# A nanobody against a DUF1902 protein, replacement by replacement

The starting design is a nanobody that sits against a helix and the neighbouring strands and loops of its target, a DUF1902 domain-containing protein from Desulfobulbales. All structures and binding outcomes here are computed, not measured.

Target: MTELLIIKAKEGYYRFTDDGYLPCEMNKGSVFPLEQVDKAKRLCAALQQDGIADAALIKLTIIEEPYVER

Starting nanobody: QWQLVESGGGLVQAGGSLRLSCTASGFTTSRYEVGWYRQTAGNEREWVAFIMPYGTTVYADSVKGRFTISRDNAKNTVYLQMNSLKPEDTAVYYCAADRISNVGDDYYWGQGTPVTVSS

Co-folded model of the target and the binder:
Amino acid sequence: MTELLIIKAKEGYYRFTDDGYLPCEMNKGSVFPLEQVDKAKRLCAALQQDGIADAALIKLTIIEEPYVER
Amino acid sequence: QWQLVESGGGLVQAGGSLRLSCTASGFTTSRYEVGWYRQTAGNEREWVAFIMPYGTTVYADSVKGRFTISRDNAKNTVYLQMNSLKPEDTAVYYCAADRISNVGDDYYWGQGTPVTVSS
């Protein structure tokens, strides 16, 4: 079981670069391990400050299973 | 090679003002999130304010309206203007820089500058 943080708003998930941010589909969003929660919180707060008031941290829980072919 | 040096701390009476500076050497701050944090004895560091490379600023509720963070790229320096100081603002103030696209949580920290606000 792996837990990651991602930032989501109405427009989509968010990807962050050194130059800014853009909304995107979940598979392209920036993810943060839980030990980076403080960084994820700061990025979320900055989105809210820029007018994306519904930006929120979302915890992703990833469960791995062996793939069994039918 | 990388250094952040805080300055401007000191003793001030309540209601007074101080301006803290955080000057970087070995890198340019223009591509970094730069933040001010503070710490009192026996407590964890708490963030105070930060400025994004694209200019967005965010403040802790306890300092909104009293503190202003700014960046002067020509001097490679980030400032914290602290007005209307209160005794509860007494702490060691640290600056830190983080590159947003960096995978790790590799903060570069300064050594801190003490601020004491007397009643």
């Amino acid at each position: 079981m792996t837990e990651l943080l991602i930032i989501k708003a109405k427009e989509g998930y968010y990807r962050f670069t050194d130059d800014g941010y853009l909304p995107c589909e979940m598979n392209k969003g920036s993810v943060f391990p839980l030990e980076q929660v403080d960084k994820a919180k700061r990025l979320c707060a900055a989105l809210q400050q820029d007018g994306i008031a519904d930006a929120a941290l979302i915890k992703l829980t990833i469960i791995e299973e062996p793939y069994v072919e039918r | 090679q990388w250094q952040l040096v805080e300055s401007g701390g000191g003793l001030v009476q309540a209601g007074g003002s101080l301006r803290l500076s955080c000057t970087a050497s070995g890198f340019t701050t223009s591509r970094y999130e730069v933040g001010w944090y503070r710490q009192t004895a026996g407590n964890e560091r708490e963030w105070v304010a930060f400025i994004m490379p694209y200019g967005t600023t965010v403040y802790a509720d306890s300092v909104k309206g009293r503190f202003t963070i700014s960046r002067d790229n020509a001097k490679n320096t980030v400032y914290l203007q602290m007005n209307s100081l209160k005794p509860e603002d007494t702490a060691v103030y640290y600056c830190a820089a983080d590159r947003i696209s960096n995978v790790g949580d590799d903060y570069y920290w300064g050594q801190g500058t003490p601020v004491t606000v007397s009643s």

Numbering is sequential along each chain, and every replacement is in the nanobody. Its Glu33, Tyr37, Phe50, Asp98 and Tyr107 surround Arg42 on the target's helix. CDR2 lies along that helix, while CDR3 reaches target Phe16, Asp18, Gln36 and Lys39. This design is the current lead until a variant outranks it.

## Round 1: Met52Ile/Val58Lys

Problem: In CDR2, Met52 rests on target Leu43 and Ala46, and Val58 on target Ala45, Ala46 and Gln49. How do isoleucine and lysine fare?

Solution: The calculation strongly disfavors them and finds no reliable pose. Branching at 52 or charge at 58 may suit this largely nonpolar patch poorly.

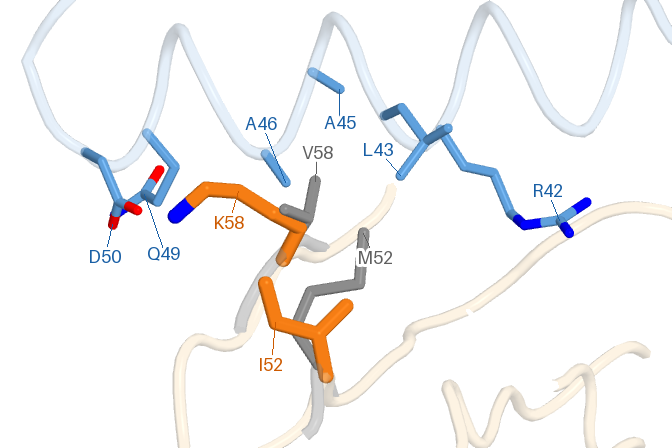
Met52Ile/Val58Lys laid onto the earlier pose, with old side chains gray, new ones orange and target residues, including Leu43 and Ala46, blue. In every panel, a dashed line is a polar contact in that particular model; a bond that most other predictions lack is treated as absent in the text.

## Round 2: Val58Phe/Val103Ser

Problem: Val58 meets the target's helix, and Val103 in CDR3 hydrogen-bonds through its backbone to target Gln36. What do a ring and a hydroxyl bring?

Solution: The pair is strongly disfavored, its placement uncertain. Phenylalanine may crowd the helix, though serine could contribute.

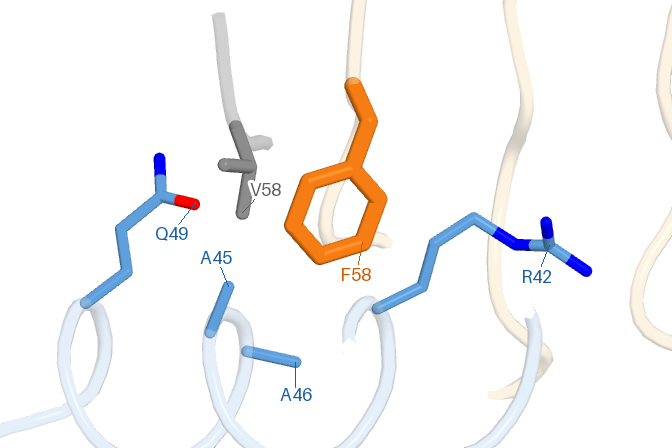
Val58Phe beside target Ala45, Ala46 and Gln49.

## Round 3: Arg99Lys/Val103Leu

Problem: Arg99 in CDR3 forms a salt bridge with target Asp18 and a backbone hydrogen bond to target Lys39. Val103 bonds to target Gln36. Do conservative replacements matter?

Solution: The calculation is about indifferent, so the current lead stays. These contacts all survive, plausibly because lysine keeps the charge and backbone bonds need no particular side chain.

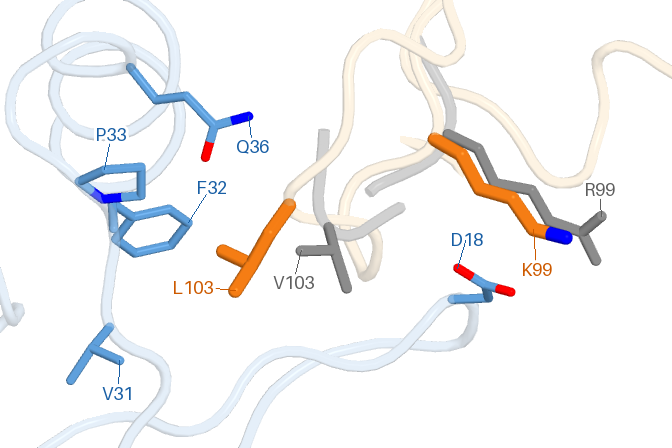
Arg99Lys/Val103Leu with target Asp18, Phe32 and Gln36.

## Round 4: Glu33Tyr

Problem: Glu33 in CDR1 forms a salt bridge with target Arg42. What happens with tyrosine?

Solution: Tyrosine is disfavored and yields no dependable pose. A ring can stack on arginine, but that apparently cannot replace the charge pairing.

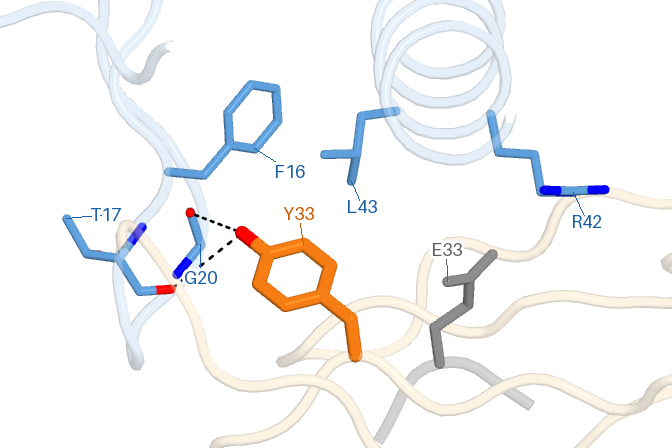
Glu33Tyr near target Arg42 and Leu43.

## Round 5: Phe50Asp/Thr56His

Problem: In CDR2, Phe50 lies against target Arg42, while Thr56 touches target Ala46 and Gln49 and hydrogen-bonds to target Asp50. How do aspartate and histidine compare?

Solution: They are heavily disfavored, with no clear binding mode. Losing the ring against arginine, threonine's compact fit, or both could be responsible.

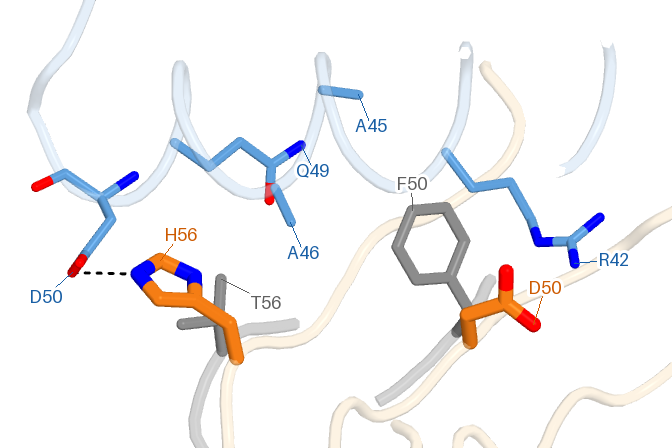
Phe50Asp/Thr56His with target Arg42, Ala46 and Asp50.

## Round 6: Thr57Gln

Problem: Thr57 in CDR2 only grazes target Gln49. What does a longer polar side chain do?

Solution: It is neither favored nor disfavored to any real degree, and is not kept. Glutamine stays peripheral too, which may explain the tie, although nanobody Ser101 loses its backbone bond to target Asp18.

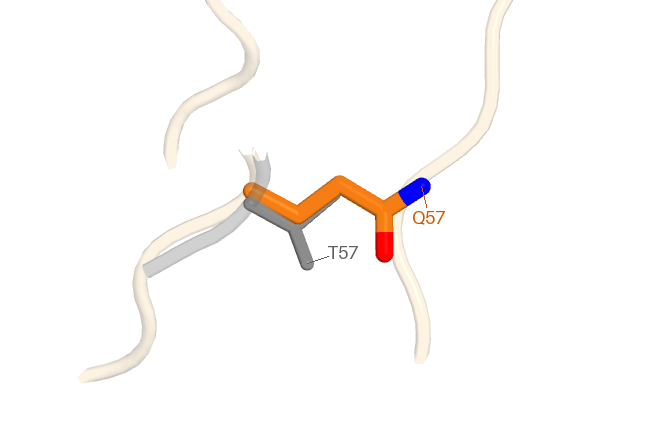
Thr57Gln, with no target residue close enough to draw.

## Round 7: Arg99Ser/Gly104Ala

Problem: Arg99 pairs with target Asp18, and Gly104's backbone bonds to target Gln36. What if the first shrinks and the second gains a methyl?

Solution: The calculation favors the pair, which becomes the current lead. Ser99 keeps the backbone bond to target Lys39 without the salt bridge, and Ala104 has no lasting contact. Nanobody Pro53 gains target Asp19, while positions 100 to 102 lose backbone bonds. These contacts do not readily explain the gain.

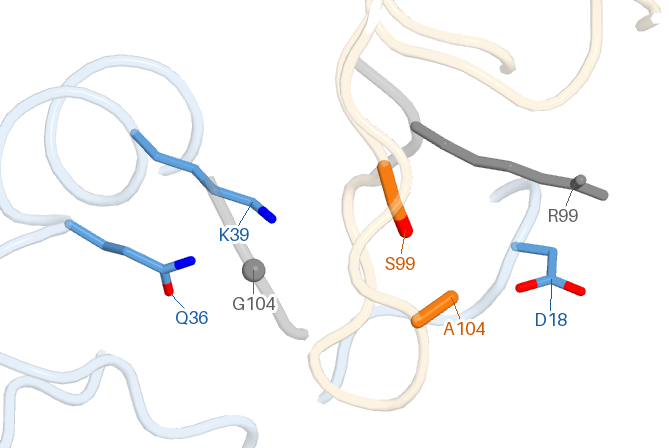
Arg99Ser/Gly104Ala with target Asp18, Gln36 and Lys39.

## Round 8: Glu33Asp

Problem: Glu33 pairs with target Arg42. How does the same charge fare on a shorter side chain?

Solution: Aspartate is strongly disfavored, leaving the pose unresolved. Together with round 4, this suggests that both charge and reach matter.

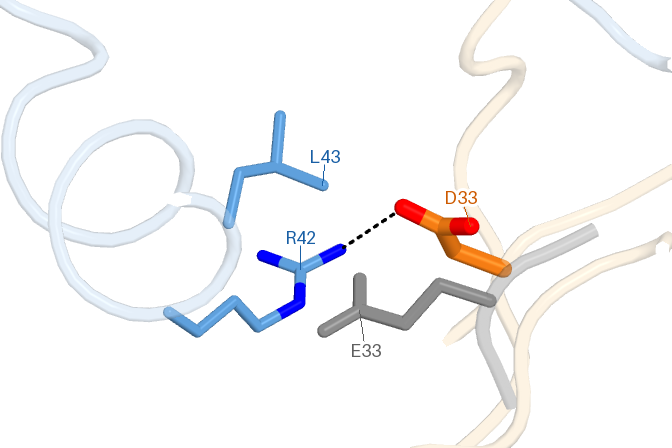
Glu33Asp beside target Arg42 and Leu43.

## Round 9: Ile100Met/Asn102Ser

Problem: In the current lead's CDR3, Ile100 touches target Leu43, and Asn102 bonds to the backbone of target Val31. What do methionine and serine change?

Solution: The variant is disfavored. Both contacts persist, Met100 adds target Phe16 and Thr17, and Ser102 adds target Phe32 and Gln36. The extra contacts leave the decline unexplained.

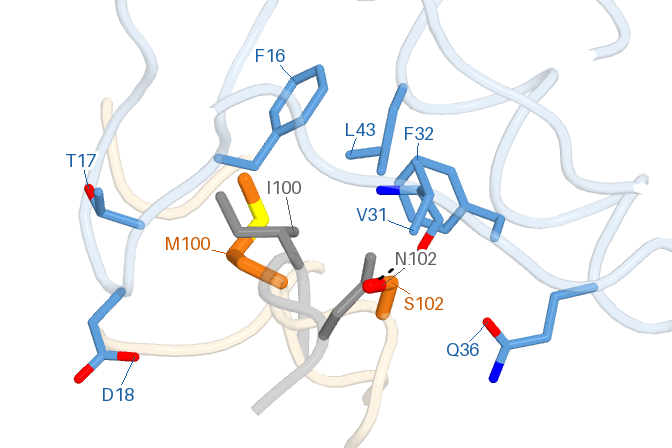
Ile100Met/Asn102Ser with target Phe16, Val31, Phe32 and Leu43.

## Round 10: Met52Leu/Asn102Asp

Problem: Met52 covers target Leu43 and Ala46, and Asn102 bonds to target Val31's backbone. How do similarly sized replacements behave?

Solution: The calculation strongly disfavors them and cannot place the nanobody reliably. Leucine may lack methionine's flexible fit, or aspartate may miss the amide's ability to donate a hydrogen bond.

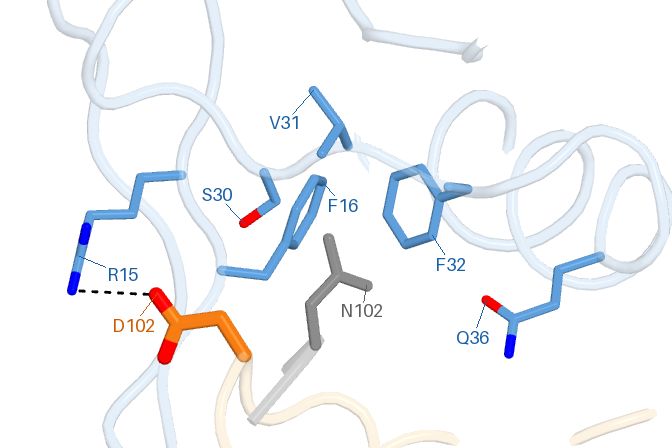
Asn102Asp near target Ser30, Val31 and Phe32.

## Round 11: Thr56Asn

Problem: Thr56 nestles against target Ala46 and Gln49 and bonds to target Asp50. What about another small polar residue?

Solution: Asparagine is sharply disfavored, without a trustworthy pose. Threonine probably supplies a hydroxyl and a methyl at just the spacing this site needs.

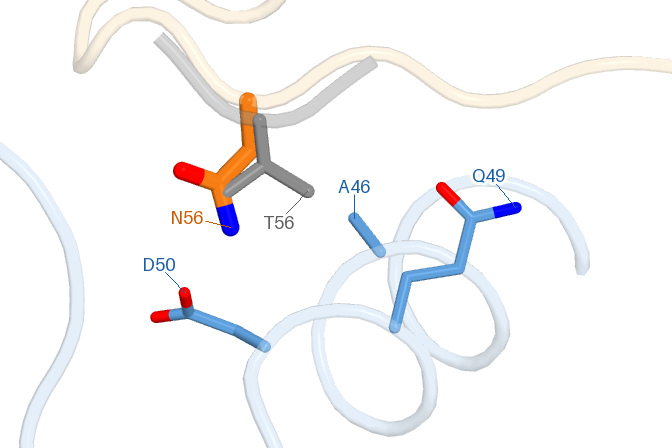
Thr56Asn with target Ala46, Gln49 and Asp50.

## Round 12: Asp98Ser

Problem: Asp98 in CDR3 forms salt bridges with target Lys39 and Arg42. What follows when it becomes neutral?

Solution: Serine is strongly favored and joins the current lead. It only brushes target Lys39, but framework Tyr37 now bonds to target Asp38, and framework Trp47 settles against target Asp38 and Arg42. Nanobody Glu33 and Pro53 lose some packing. Removing a negative charge may let the framework approach the acidic target Asp38.

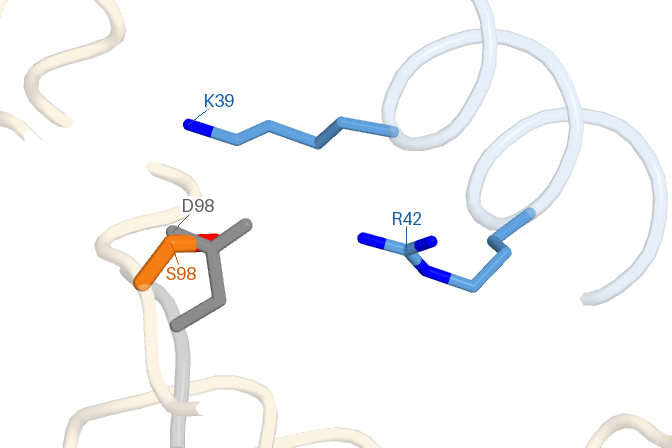
Asp98Ser beside target Lys39 and Arg42.

## Round 13: Ser98Pro/Ser101Leu

Problem: Ser98 skims target Lys39, while Ser101 touches target Thr17 and hydrogen-bonds to target Asp18. How do nonpolar residues fare here?

Solution: They are strongly disfavored, and no convincing pose emerges. Proline may distort CDR3, and leucine lacks a hydroxyl for the target's aspartate.

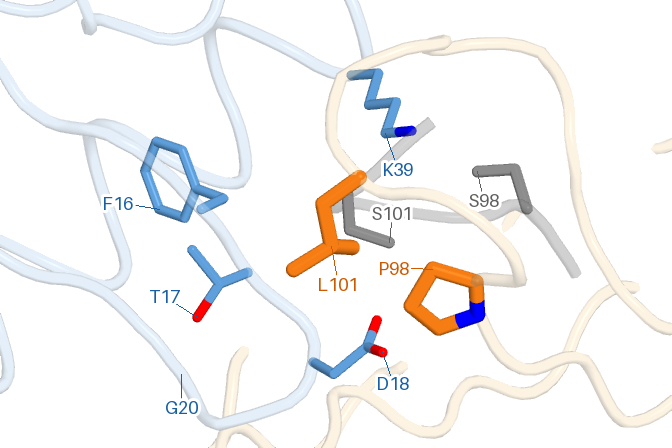
Ser98Pro/Ser101Leu with target Thr17, Asp18 and Lys39.

## Round 14: Ile100Ser

Problem: Ile100 now rests on target Phe16 and Leu43. What does a small polar side chain do?

Solution: The calculation heavily disfavors it, with no settled pose. Serine probably leaves this hydrophobic patch uncovered.

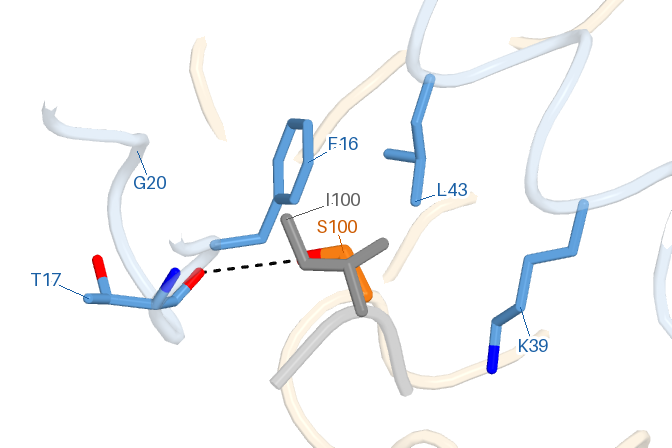
Ile100Ser near target Phe16 and Leu43.

## Round 15: Thr57Lys/Val103Pro

Problem: Thr57 grazes target Gln49, while Val103 touches target Phe32 and bonds to target Gln36. What do lysine and proline bring?

Solution: The pair is favored and carried forward. Lys57's backbone bonds to target Gln49. Pro103 lies against target Val31 and Phe32 and accepts a backbone bond from target Lys39. Nanobody Ala104 gains target Pro33, and nanobody Asp105 bonds to target Lys39. Proline may steady the loop, but neither replacement is tested alone.

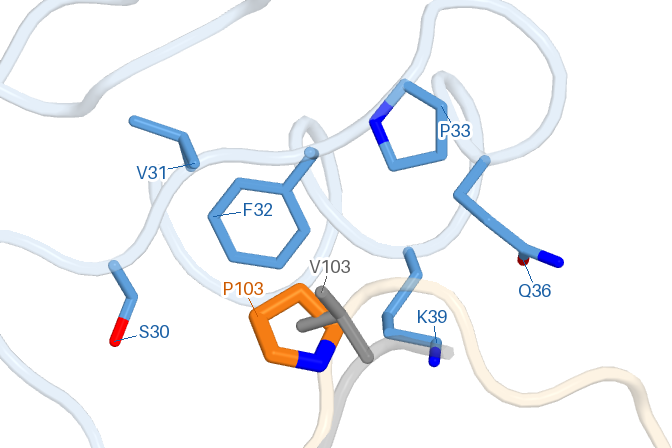
Val103Pro with target Val31, Phe32 and Lys39.

## Round 16: Tyr107His

Problem: Tyr107 in CDR3 hydrogen-bonds to target Arg42. How does a smaller polar ring compare?

Solution: Histidine is disfavored, although the bond remains. Nanobody Lys57 loses its bond to target Gln49, while nanobody Thr56 and Asn102 gain contacts. The shorter reach may shift the nanobody, but the contacts are inconclusive.

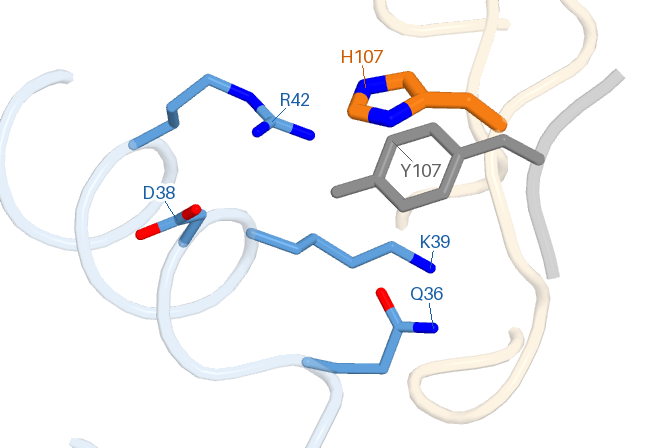
Tyr107His near target Asp38, Lys39 and Arg42.

## Round 17: Tyr54Ala/Tyr107Trp

Problem: Tyr54 in CDR2 covers target Asp19, Gly20 and Tyr21, and Tyr107 bonds to target Arg42. What if one ring goes and the other grows?

Solution: The calculation strongly disfavors this. Ala54 has no persistent contact, and Trp107 merely grazes target Arg42. Nanobody Tyr37 loses target Asp38, Ala104 loses target Pro33, and Pro103's bond moves from target Lys39 to Gln36. Either missing tyrosine could account for the decline.

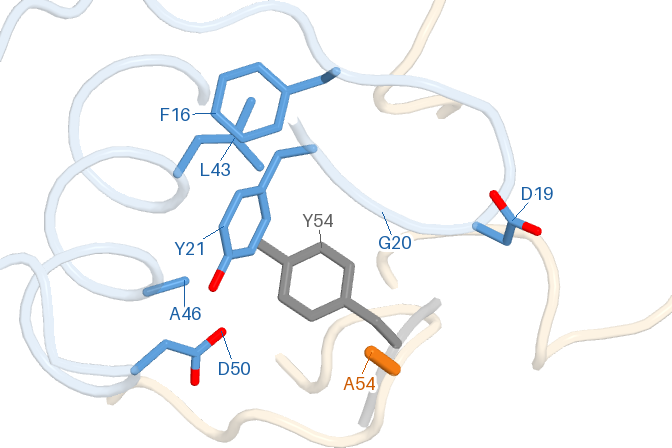
Tyr54Ala beside target Asp19, Gly20 and Tyr21.

## The resulting design

The best design comes from round 15 and carries Thr57Lys/Asp98Ser/Arg99Ser/Val103Pro/Gly104Ala. It is strongly favored over the start, with a confidently predicted interface.

Final nanobody: QWQLVESGGGLVQAGGSLRLSCTASGFTTSRYEVGWYRQTAGNEREWVAFIMPYGTKVYADSVKGRFTISRDNAKNTVYLQMNSLKPEDTAVYYCAASSISNPADDYYWGQGTPVTVSS

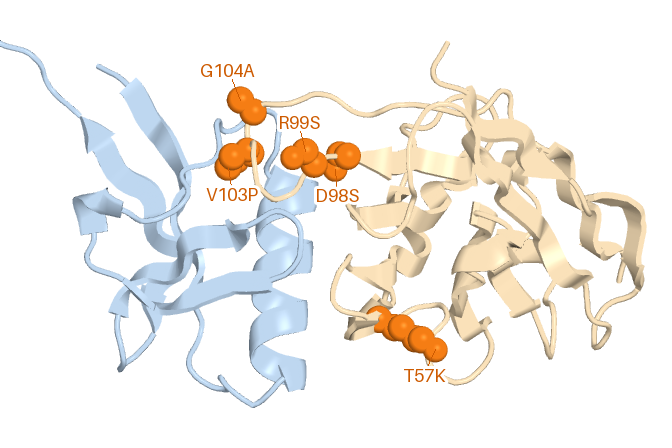
The final complex, with the target pale blue, the nanobody pale orange and side chains that differ from the start as orange spheres.

## What this target wants from a binder

The predictions favor surrounding target Arg42 with a long acidic side chain, Glu33, and the aromatic Tyr37, Trp47, Phe50 and Tyr107. Along the helix, favored designs keep nonpolar Met52 and Val58, with Thr56 bonding to target Asp50. Hydrophobic Ile100 covers target Phe16 and Leu43, Tyr54 lies over target Gly20, and Ser101 offers target Asp18 a hydroxyl.

They also favor neutral serine over aspartate at 98, even at the cost of salt bridges. Positions 57, 99, 103 and 104 have room for change, though their gains come only in pairs.

The clearest things to avoid are shortening or neutralizing Glu33, swapping Thr56 for an amide, making Ile100 small and polar, and shrinking Tyr107. Paired replacements also suggest caution with bulk or charge at 58 and with removing the rings at 50 and 54.